Engineer: The target is a TonB-like protein from Flavobacterium: MKKLIFFILLFSVTFGQNKKEVTKEEKIYNQNELDETAHYIDGKDLLYAKIYRNYKNPTALEKNDITRCSIAISFTIEKNGKISNLKSIRDCGLGSGEEAIRVLKSIKGWKPGRIKNKAVRSSYIISIHLRNLE

The starting nanobody is: QVQLVESGGGSVQAGGSLRLSCAASGVTSSINEMGWFRQAPGKQREFVAAIRWKSGNTYYADSVKGRFTITRDNAKNTMYLQMDSLKPEDTAVYYCNAFRLDEDLWVYFYWGQGTQVTVSS

Predicted structure:
């Protein structure tokens, strides 16, 4: 008479990680860590022209006779050239930082930074210095 | 310094045309771009059209693309805006503008006095 040793296949009930997993955020490099820096495809001159054409000076600045403003915005240039994590690190208040962020979000044509010829995420800071001349 | 003088504004019925001129004088060799902005009553000044001073490349706001044409006469240091198929929404003061970007990334603006364009229904 046959000895049936049933190996009961223990279905490993993996305590299931729901596949709604939080993807670990990849490192964001500083520009000085890159083999090739991130940049705007058409160069700085055309970049600043695009910013200026679309920047709407906040009414509150005009009402307070503020005619000069220096703005610094930090953001991430993603591996695919999209931008994210935009933050004003210096502005004139009164909506000036928010307007600069709105304008930057509309600008396409960023080239990602590279390490060993592979696109990486990188941190970028743009300075925007505005004044009215007469 | 750069001085800008506009001309050619006026009144026209909807569907009509106007041509604006902007004469530039002074130190124009450092200018990166010239263009037009407009301001309607109660609104912020908005971009209309631009021409790159060296390359001649042109750029337009979506609201005017296909209706307005910016051109330049290098010999006269004069920029033109041909405005066709005008709409009441084009009613504004039109400002000639020039901008310069310096080595420290400061944007310097030069503005004309403005010329009124009125488009009636």
């Amino acid at each position: 008479m046959k000895k049936l040793i049933f190996f009961i296949l223990l279905f490993s009930v993996t305590f299931g990680q729901n596949k709604k997993e939080v993807t670990k955020e990849e490192k964001i490099y500083n520009q000085n860590e890159l083999d090739e820096t991130a940049h705007y495809i058409d160069g700085k001159d055309l970049l600043y022209a695009k910013i200026y054409r679309n920047y709407k000076n906040p009414t509150a600045l005009e009402k307070n006779d503020i005619t000069r403003c220096s703005i610094a915005i930090s953001f991430t240039i993603e591996k695919n050239g999209k931008i994210s994590n935009l933050k004003s690190i210096r502005d004139c208040g009164l909506g000036s930082g928010e307007e600069a962020i709105r304008v930057l979000k509309s600008i396409k044509g960023w080239k990602p930074g590279r390490i060993k010829n592979k696109a990486v995420r990188s941190s970028y800071i743009i300075s925007i210095h505005l004044r009215n001349l007469e | 310094q750069v001085q800008l003088v506009e001309s050619g504004g006026g009144s026209v019925q909807a569907g009509g045309s106007l041509r604006l001129s902007c004469a530039a004088s002074g130190v124009t060799s450092s200018i990166n771009e010239m263009g037009w902005f407009r301001q309607a009553p109660g609104k912020q000044r908005e971009f209309v059209a631009a021409i790159r001073w060296k390359s001649g490349n042109t750029y337009y706001a979506d609201s005017v693309k296909g209706r307005f044409t910016i051109t330049r006469d290098n010999a006269k240091n004069t920029m033109y805006l041909q405005m066709d198929s005008l709409k009441p929404e084009d009613t504004a003061v039109y400002y000639c503008n020039a901008f310069r970007l310096d080595e420290d990334l400061w944007v310097y603006f030069y503005w004309g006095q403005g010329t009124q364009v009125t488009v009636s229904s």

Analyst: All effects on binding are estimated from modeled structures, and none has been tested experimentally.

Engineer: Numbering each chain sequentially, what do the binder mutations F99L and F109Q do?

Analyst: This mutant comes out behind in the prediction. Both sites are in CDR3. L99 keeps target Y52 but loses A49, while Q109 trades target Y52, L130, R131 and L133 for a backbone hydrogen bond to N132. Lost hydrophobic packing is a plausible cause.

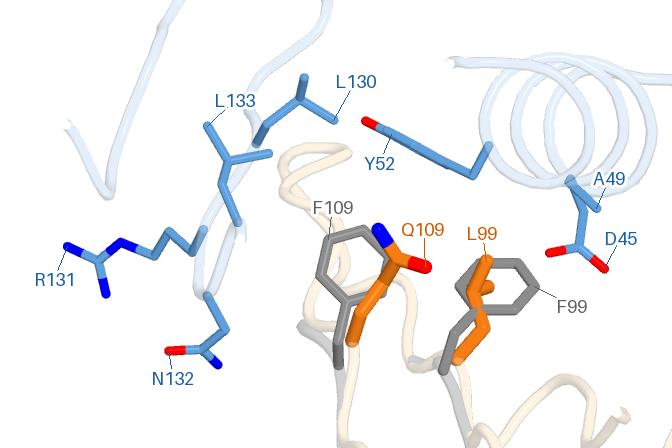
F99L and F109Q near target A49, Y52 and L130, with old side chains gray, new ones orange and target residues blue. The close-ups each come from a single predicted structure, whose polar contacts are dashed; some don't hold up in repeat predictions, and the text doesn't count them.

Engineer: What about L101Y with F109P?

Analyst: It comes out level, so the parent sequence stays. In CDR3, Y101 keeps target Y48 and exchanges D45 packing for a hydrogen bond to the A49 backbone. P109 retains only target R131. Gains elsewhere, including a hydrogen bond from binder Y108 to R131, may offset the losses.

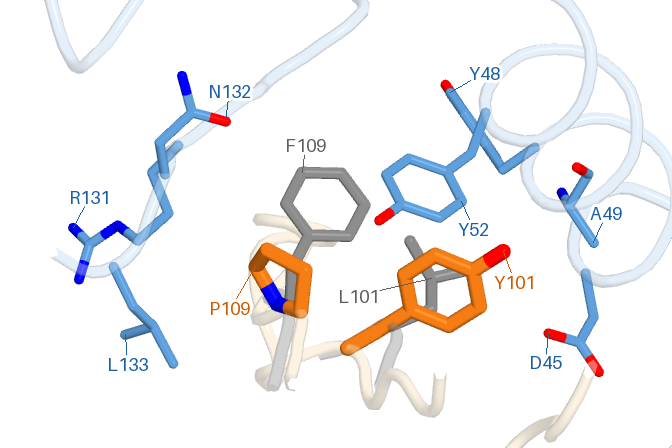
L101Y and F109P with target D45, Y48, A49 and R131.

Engineer: And L105H with Y108P, also in CDR3?

Analyst: The prediction puts that pair behind. H105 still rests against target Y48, but P108 only grazes R131, where tyrosine lay against target R131 and L133. Binder F37 and N97 also lose target Y52. The contacts suggest proline is the costlier change, though it isn't isolated.

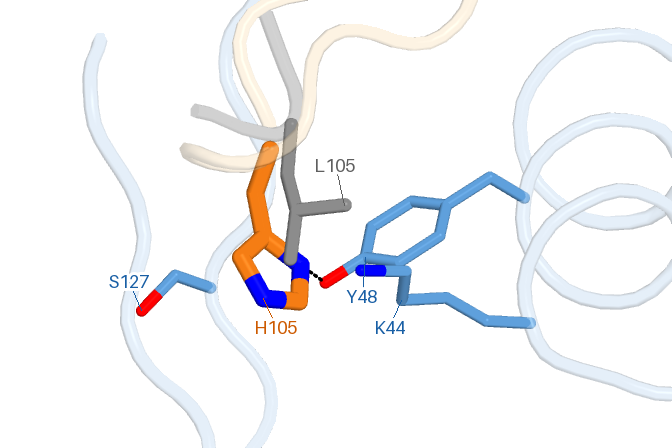
L105H beside target K44, Y48 and S127.

Engineer: How does L105Y do alone?

Analyst: It comes out about even and isn't kept. The ring reaches target K44 as well as Y48, without an evident benefit.

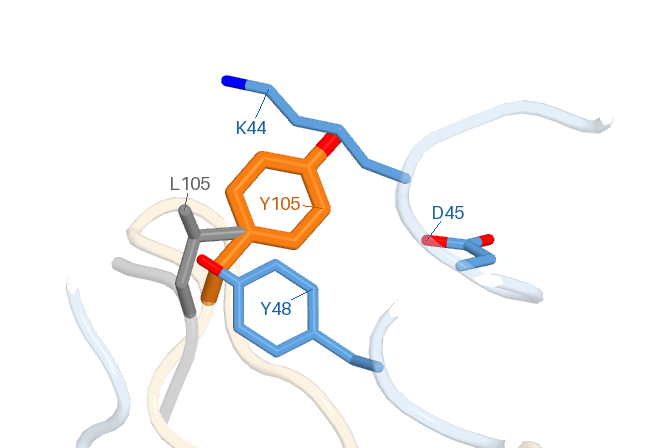
L105Y beside target K44, D45 and Y48.

Engineer: What happens with E33Y in CDR1 and R52Y in CDR2?

Analyst: The mutant falls far behind in the prediction. In the parent sequence, E33 forms a salt bridge with target R53, and binder R52 forms one with target D45 while touching L46. Removing these charges probably hurts, but the mutant has no reliable pose to inspect.

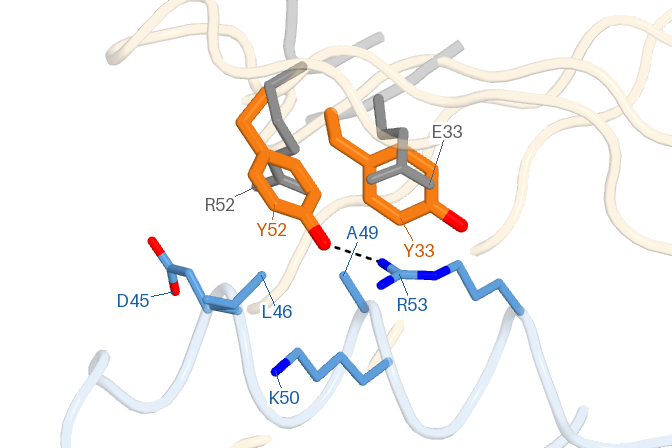
E33Y and R52Y with target D45, L46 and R53.

Engineer: And N32Y with Y59D?

Analyst: That also comes out far behind, with its placement uncertain. The mutations replace a CDR1 hydrogen bond partner for target D45 and a CDR2 ring lying against target R53. Either loss could matter.

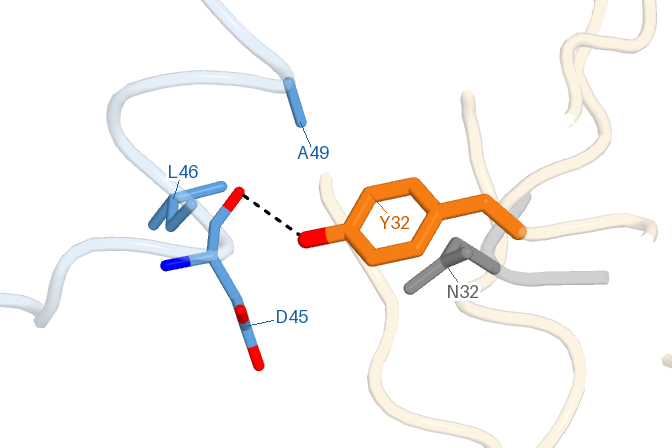
N32Y near target D45, L46 and A49.

Engineer: What about E33D with F109G?

Analyst: It lands far behind, without a dependable pose. Aspartate keeps the charge but may be too short to reach target R53, and glycine removes the ring that met target Y52, L130 and R131. Their effects can't be separated.

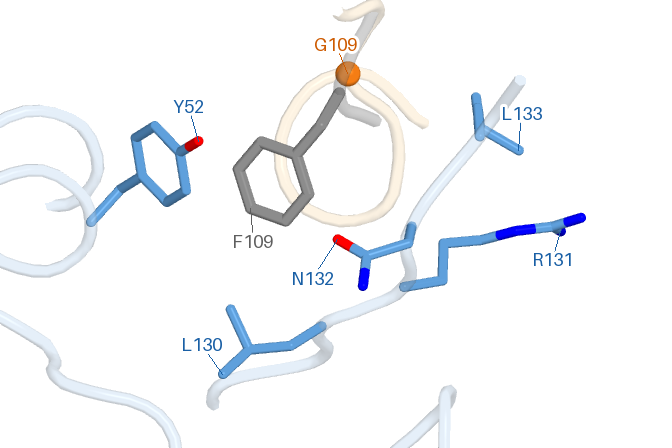
F109G laid onto the parent sequence's pose, near target Y52, L130 and R131.

Engineer: What does E33Y do by itself?

Analyst: Alone, it comes out far behind, and the binder can't be placed with confidence. This points to the salt bridge with target R53 as important, since a bulky, neutral tyrosine can't supply it.

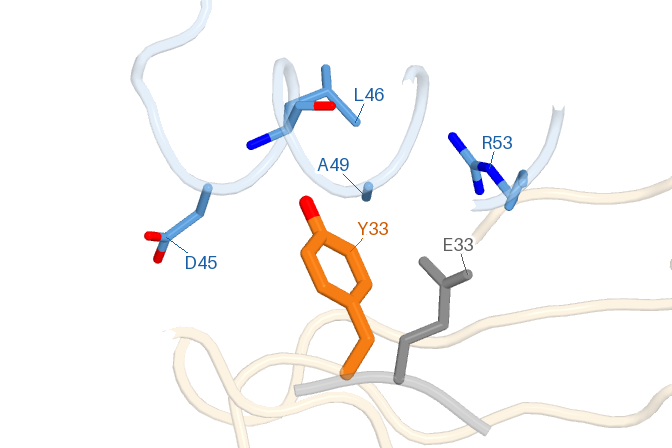
E33Y near target A49 and R53.

Engineer: And Y59R alone?

Analyst: The prediction leaves it far behind, again with no trustworthy pose. Tyrosine offers target R53 an aromatic face, whereas arginine brings a like charge, so lost packing and repulsion are both plausible.

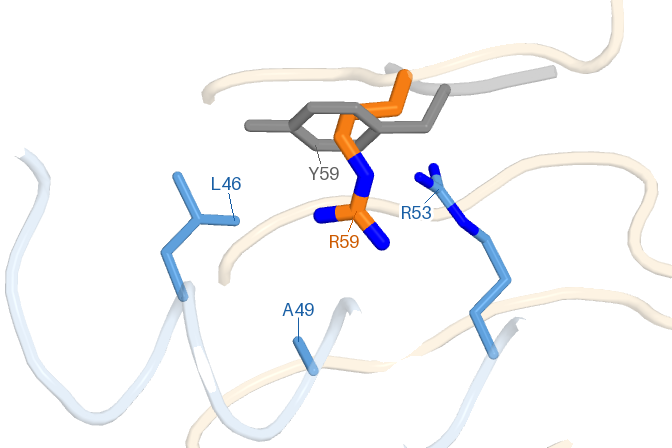
Y59R near target L46, A49 and R53.

Engineer: How about Y110R, at the end of CDR3?

Analyst: It finishes level with the parent sequence, which is retained. R110 gives up tyrosine's contact with target L133, while binder Y108 gains a hydrogen bond to target R131. The ring at 110 seems dispensable.

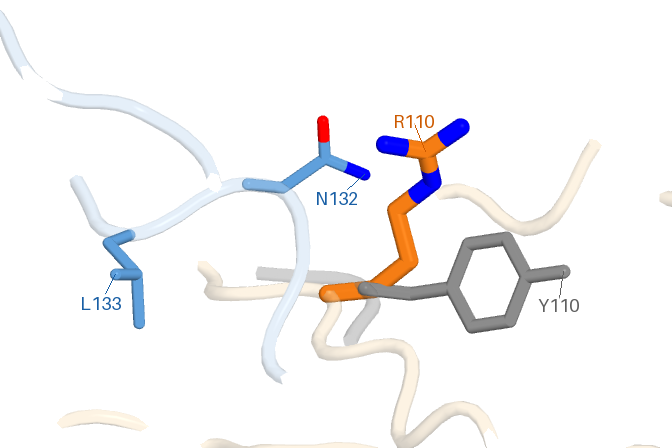
Y110R beside target N132 and L133.

Engineer: What do F99I and L105F do together?

Analyst: They come out behind. F105 keeps target Y48 and adds K44 and a backbone hydrogen bond to Y52, but I99 loses steady contact with target A49 and Y52. That loss may outweigh the gains.

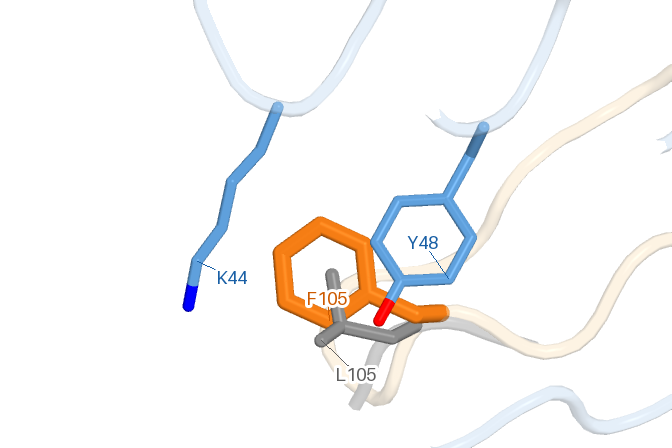
L105F beside target K44 and Y48.

Engineer: And V107I with F109M?

Analyst: This mutant comes out ahead in the prediction and becomes the parent sequence. I107 keeps valine's contact with target L130 and backbone pairing with H129, then adds packing against Y48 and Y52 and backbone pairing with R131. M109 holds target Y52 and L130 but releases R131 and L133. Binder E33 gains a hydrogen bond to target Y52, and binder Q44 loses its bond to target N57. Larger isoleucine beside flexible methionine may fit better between the target's helix and strand, though neither can be credited alone.

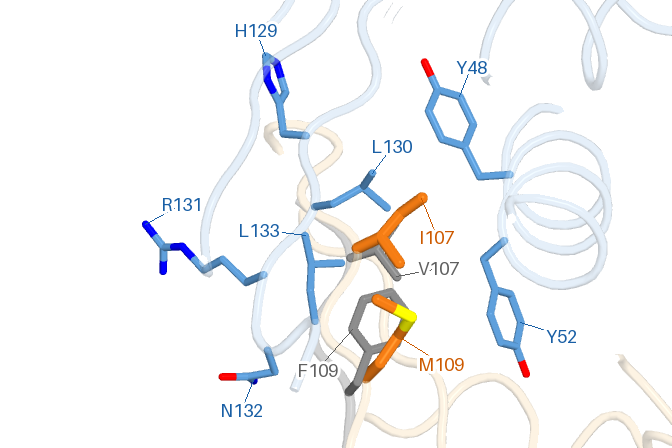
V107I and F109M with target Y48, Y52, H129, L130 and R131.

Engineer: From there, what about N97I with L105F?

Analyst: The pair moves ahead, and both mutations carry forward. At the base of CDR3, I97 replaces a hydrogen bond to target Y52 with nonpolar contact. F105 meets target K44 and Y48, as leucine does in this background. Binder W111 picks up target N132, while binder W106 loses target L130. Added hydrophobic surface may help, but the contacts single out no cause.

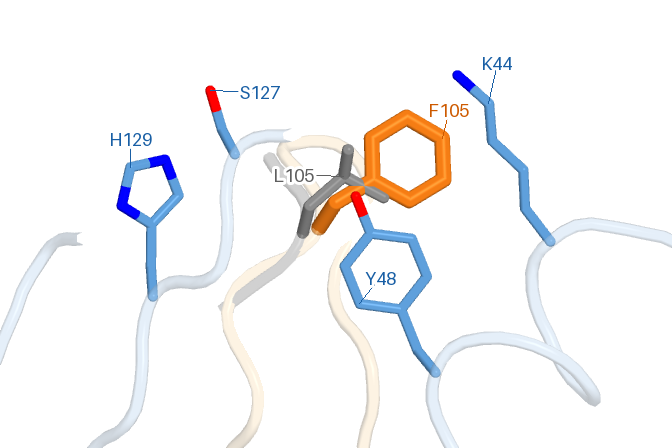
L105F with target K44, Y48, S127 and H129.

Engineer: What if the binder takes N57G and the reversal F105L?

Analyst: The prediction is about even, so neither is adopted. Position 57 in CDR2 has no lasting target contact either way. L105 touches target K44 and Y48 as phenylalanine does, and binder W106 regains target L130. A ring at 105 appears optional.

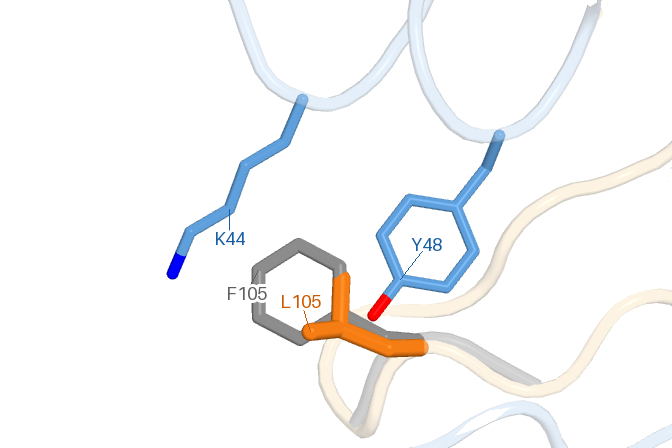
F105L beside target K44 and Y48.

Engineer: How do L101Y and D104L fare?

Analyst: They come out far behind. Y101 gains hydrogen bonds to target D45 but loses leucine's contact with Y48. Position 104 only brushes target H129 before and after. These contacts don't explain so large a drop, especially as L101Y appears in an earlier, level mutant.

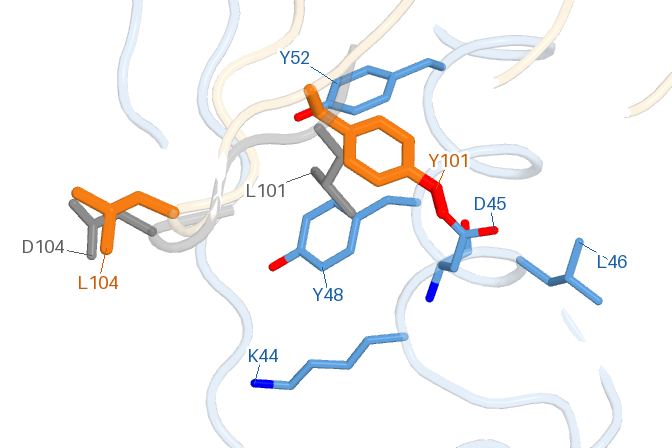
L101Y and D104L with target K44, D45, Y48 and Y52.

Engineer: And R52L with W106D?

Analyst: That mutant ends up far behind, with no reliable placement. Leucine can't form binder R52's salt bridge to target D45, and aspartate lacks the broad ring that covered target R68, H129 and R131. Either could be responsible.

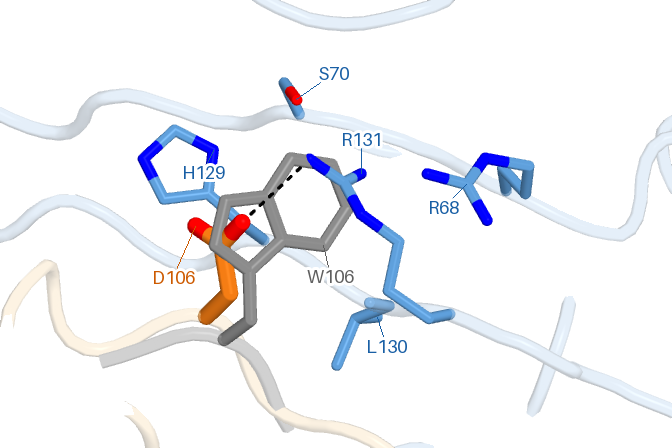
W106D near target R68, H129 and R131.

Engineer: What does Y110F do?

Analyst: It comes out level and isn't carried forward. Either ring sits against target L133, so the hydroxyl seems to add little.

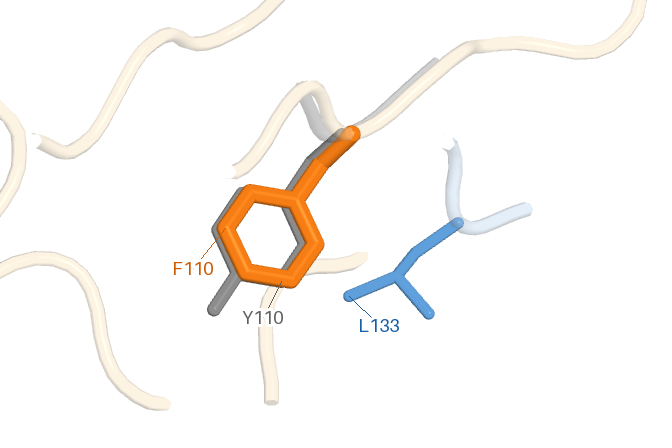
Y110F beside target L133.

Engineer: And F99V?

Analyst: The prediction puts it ahead, and it joins the parent sequence. V99 keeps target Y52 while giving up Y48 and A49. Around that target tyrosine, binder R52 gains a hydrogen bond and L101 gains packing, as binder F37 and I97 lose contact. Binder Y108 also gains target L133. Valine may let its neighbors settle differently, but smaller isn't a general rule: leucine and isoleucine here come out behind, albeit with other mutations and an earlier parent sequence.

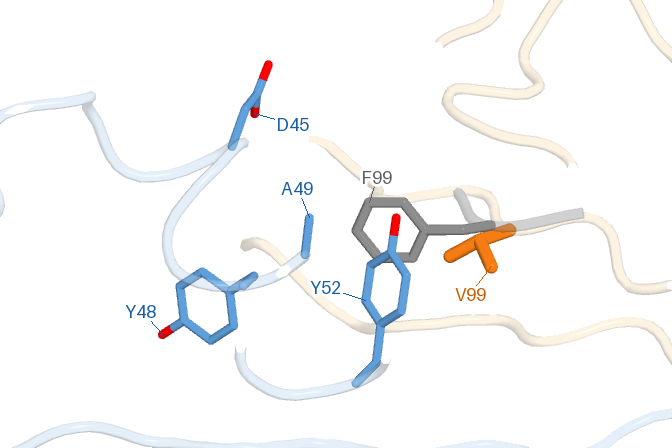
F99V with target Y48, A49 and Y52.

Engineer: Which design is best overall?

Analyst: The one carrying N97I, F99V, L105F, V107I and F109M comes out far ahead of the start in the prediction, with a confidently modeled interface: QVQLVESGGGSVQAGGSLRLSCAASGVTSSINEMGWFRQAPGKQREFVAAIRWKSGNTYYADSVKGRFTITRDNAKNTMYLQMDSLKPEDTAVYYCIAVRLDEDFWIYMYWGQGTQVTVSS

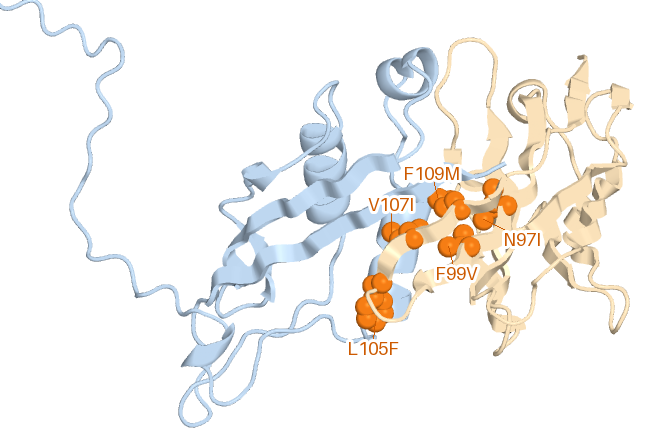
The final complex, with the target pale blue, the binder pale orange and side chains that differ from the start as orange spheres.

Engineer: What does this target want from a binder?

Analyst: The predictions favor a hydrophobic CDR3 spanning the target's helix and strand. Binder V99, L101, I107 and M109 gather around target Y52, and leucine or phenylalanine at 105 covers target K44 and Y48. The backbones of binder I107, M109 and W111 pair with the target strand from H129 to L133, with the binder's W106 and Y108 rings alongside.

At target R53, they favor glutamate at binder position 33 and tyrosine at 59, supported by framework F37 and F47. Binder R52 sits against target L46 and Y52, while positions 105 and 110 tolerate some variety.

The clearest mutations to avoid are E33Y and Y59R, each predicted to be very costly alone. Evidence from paired mutants is less certain, but argues against replacing binder N32, R52, D104 or W106, against proline at 108, and against glycine or glutamine at 109.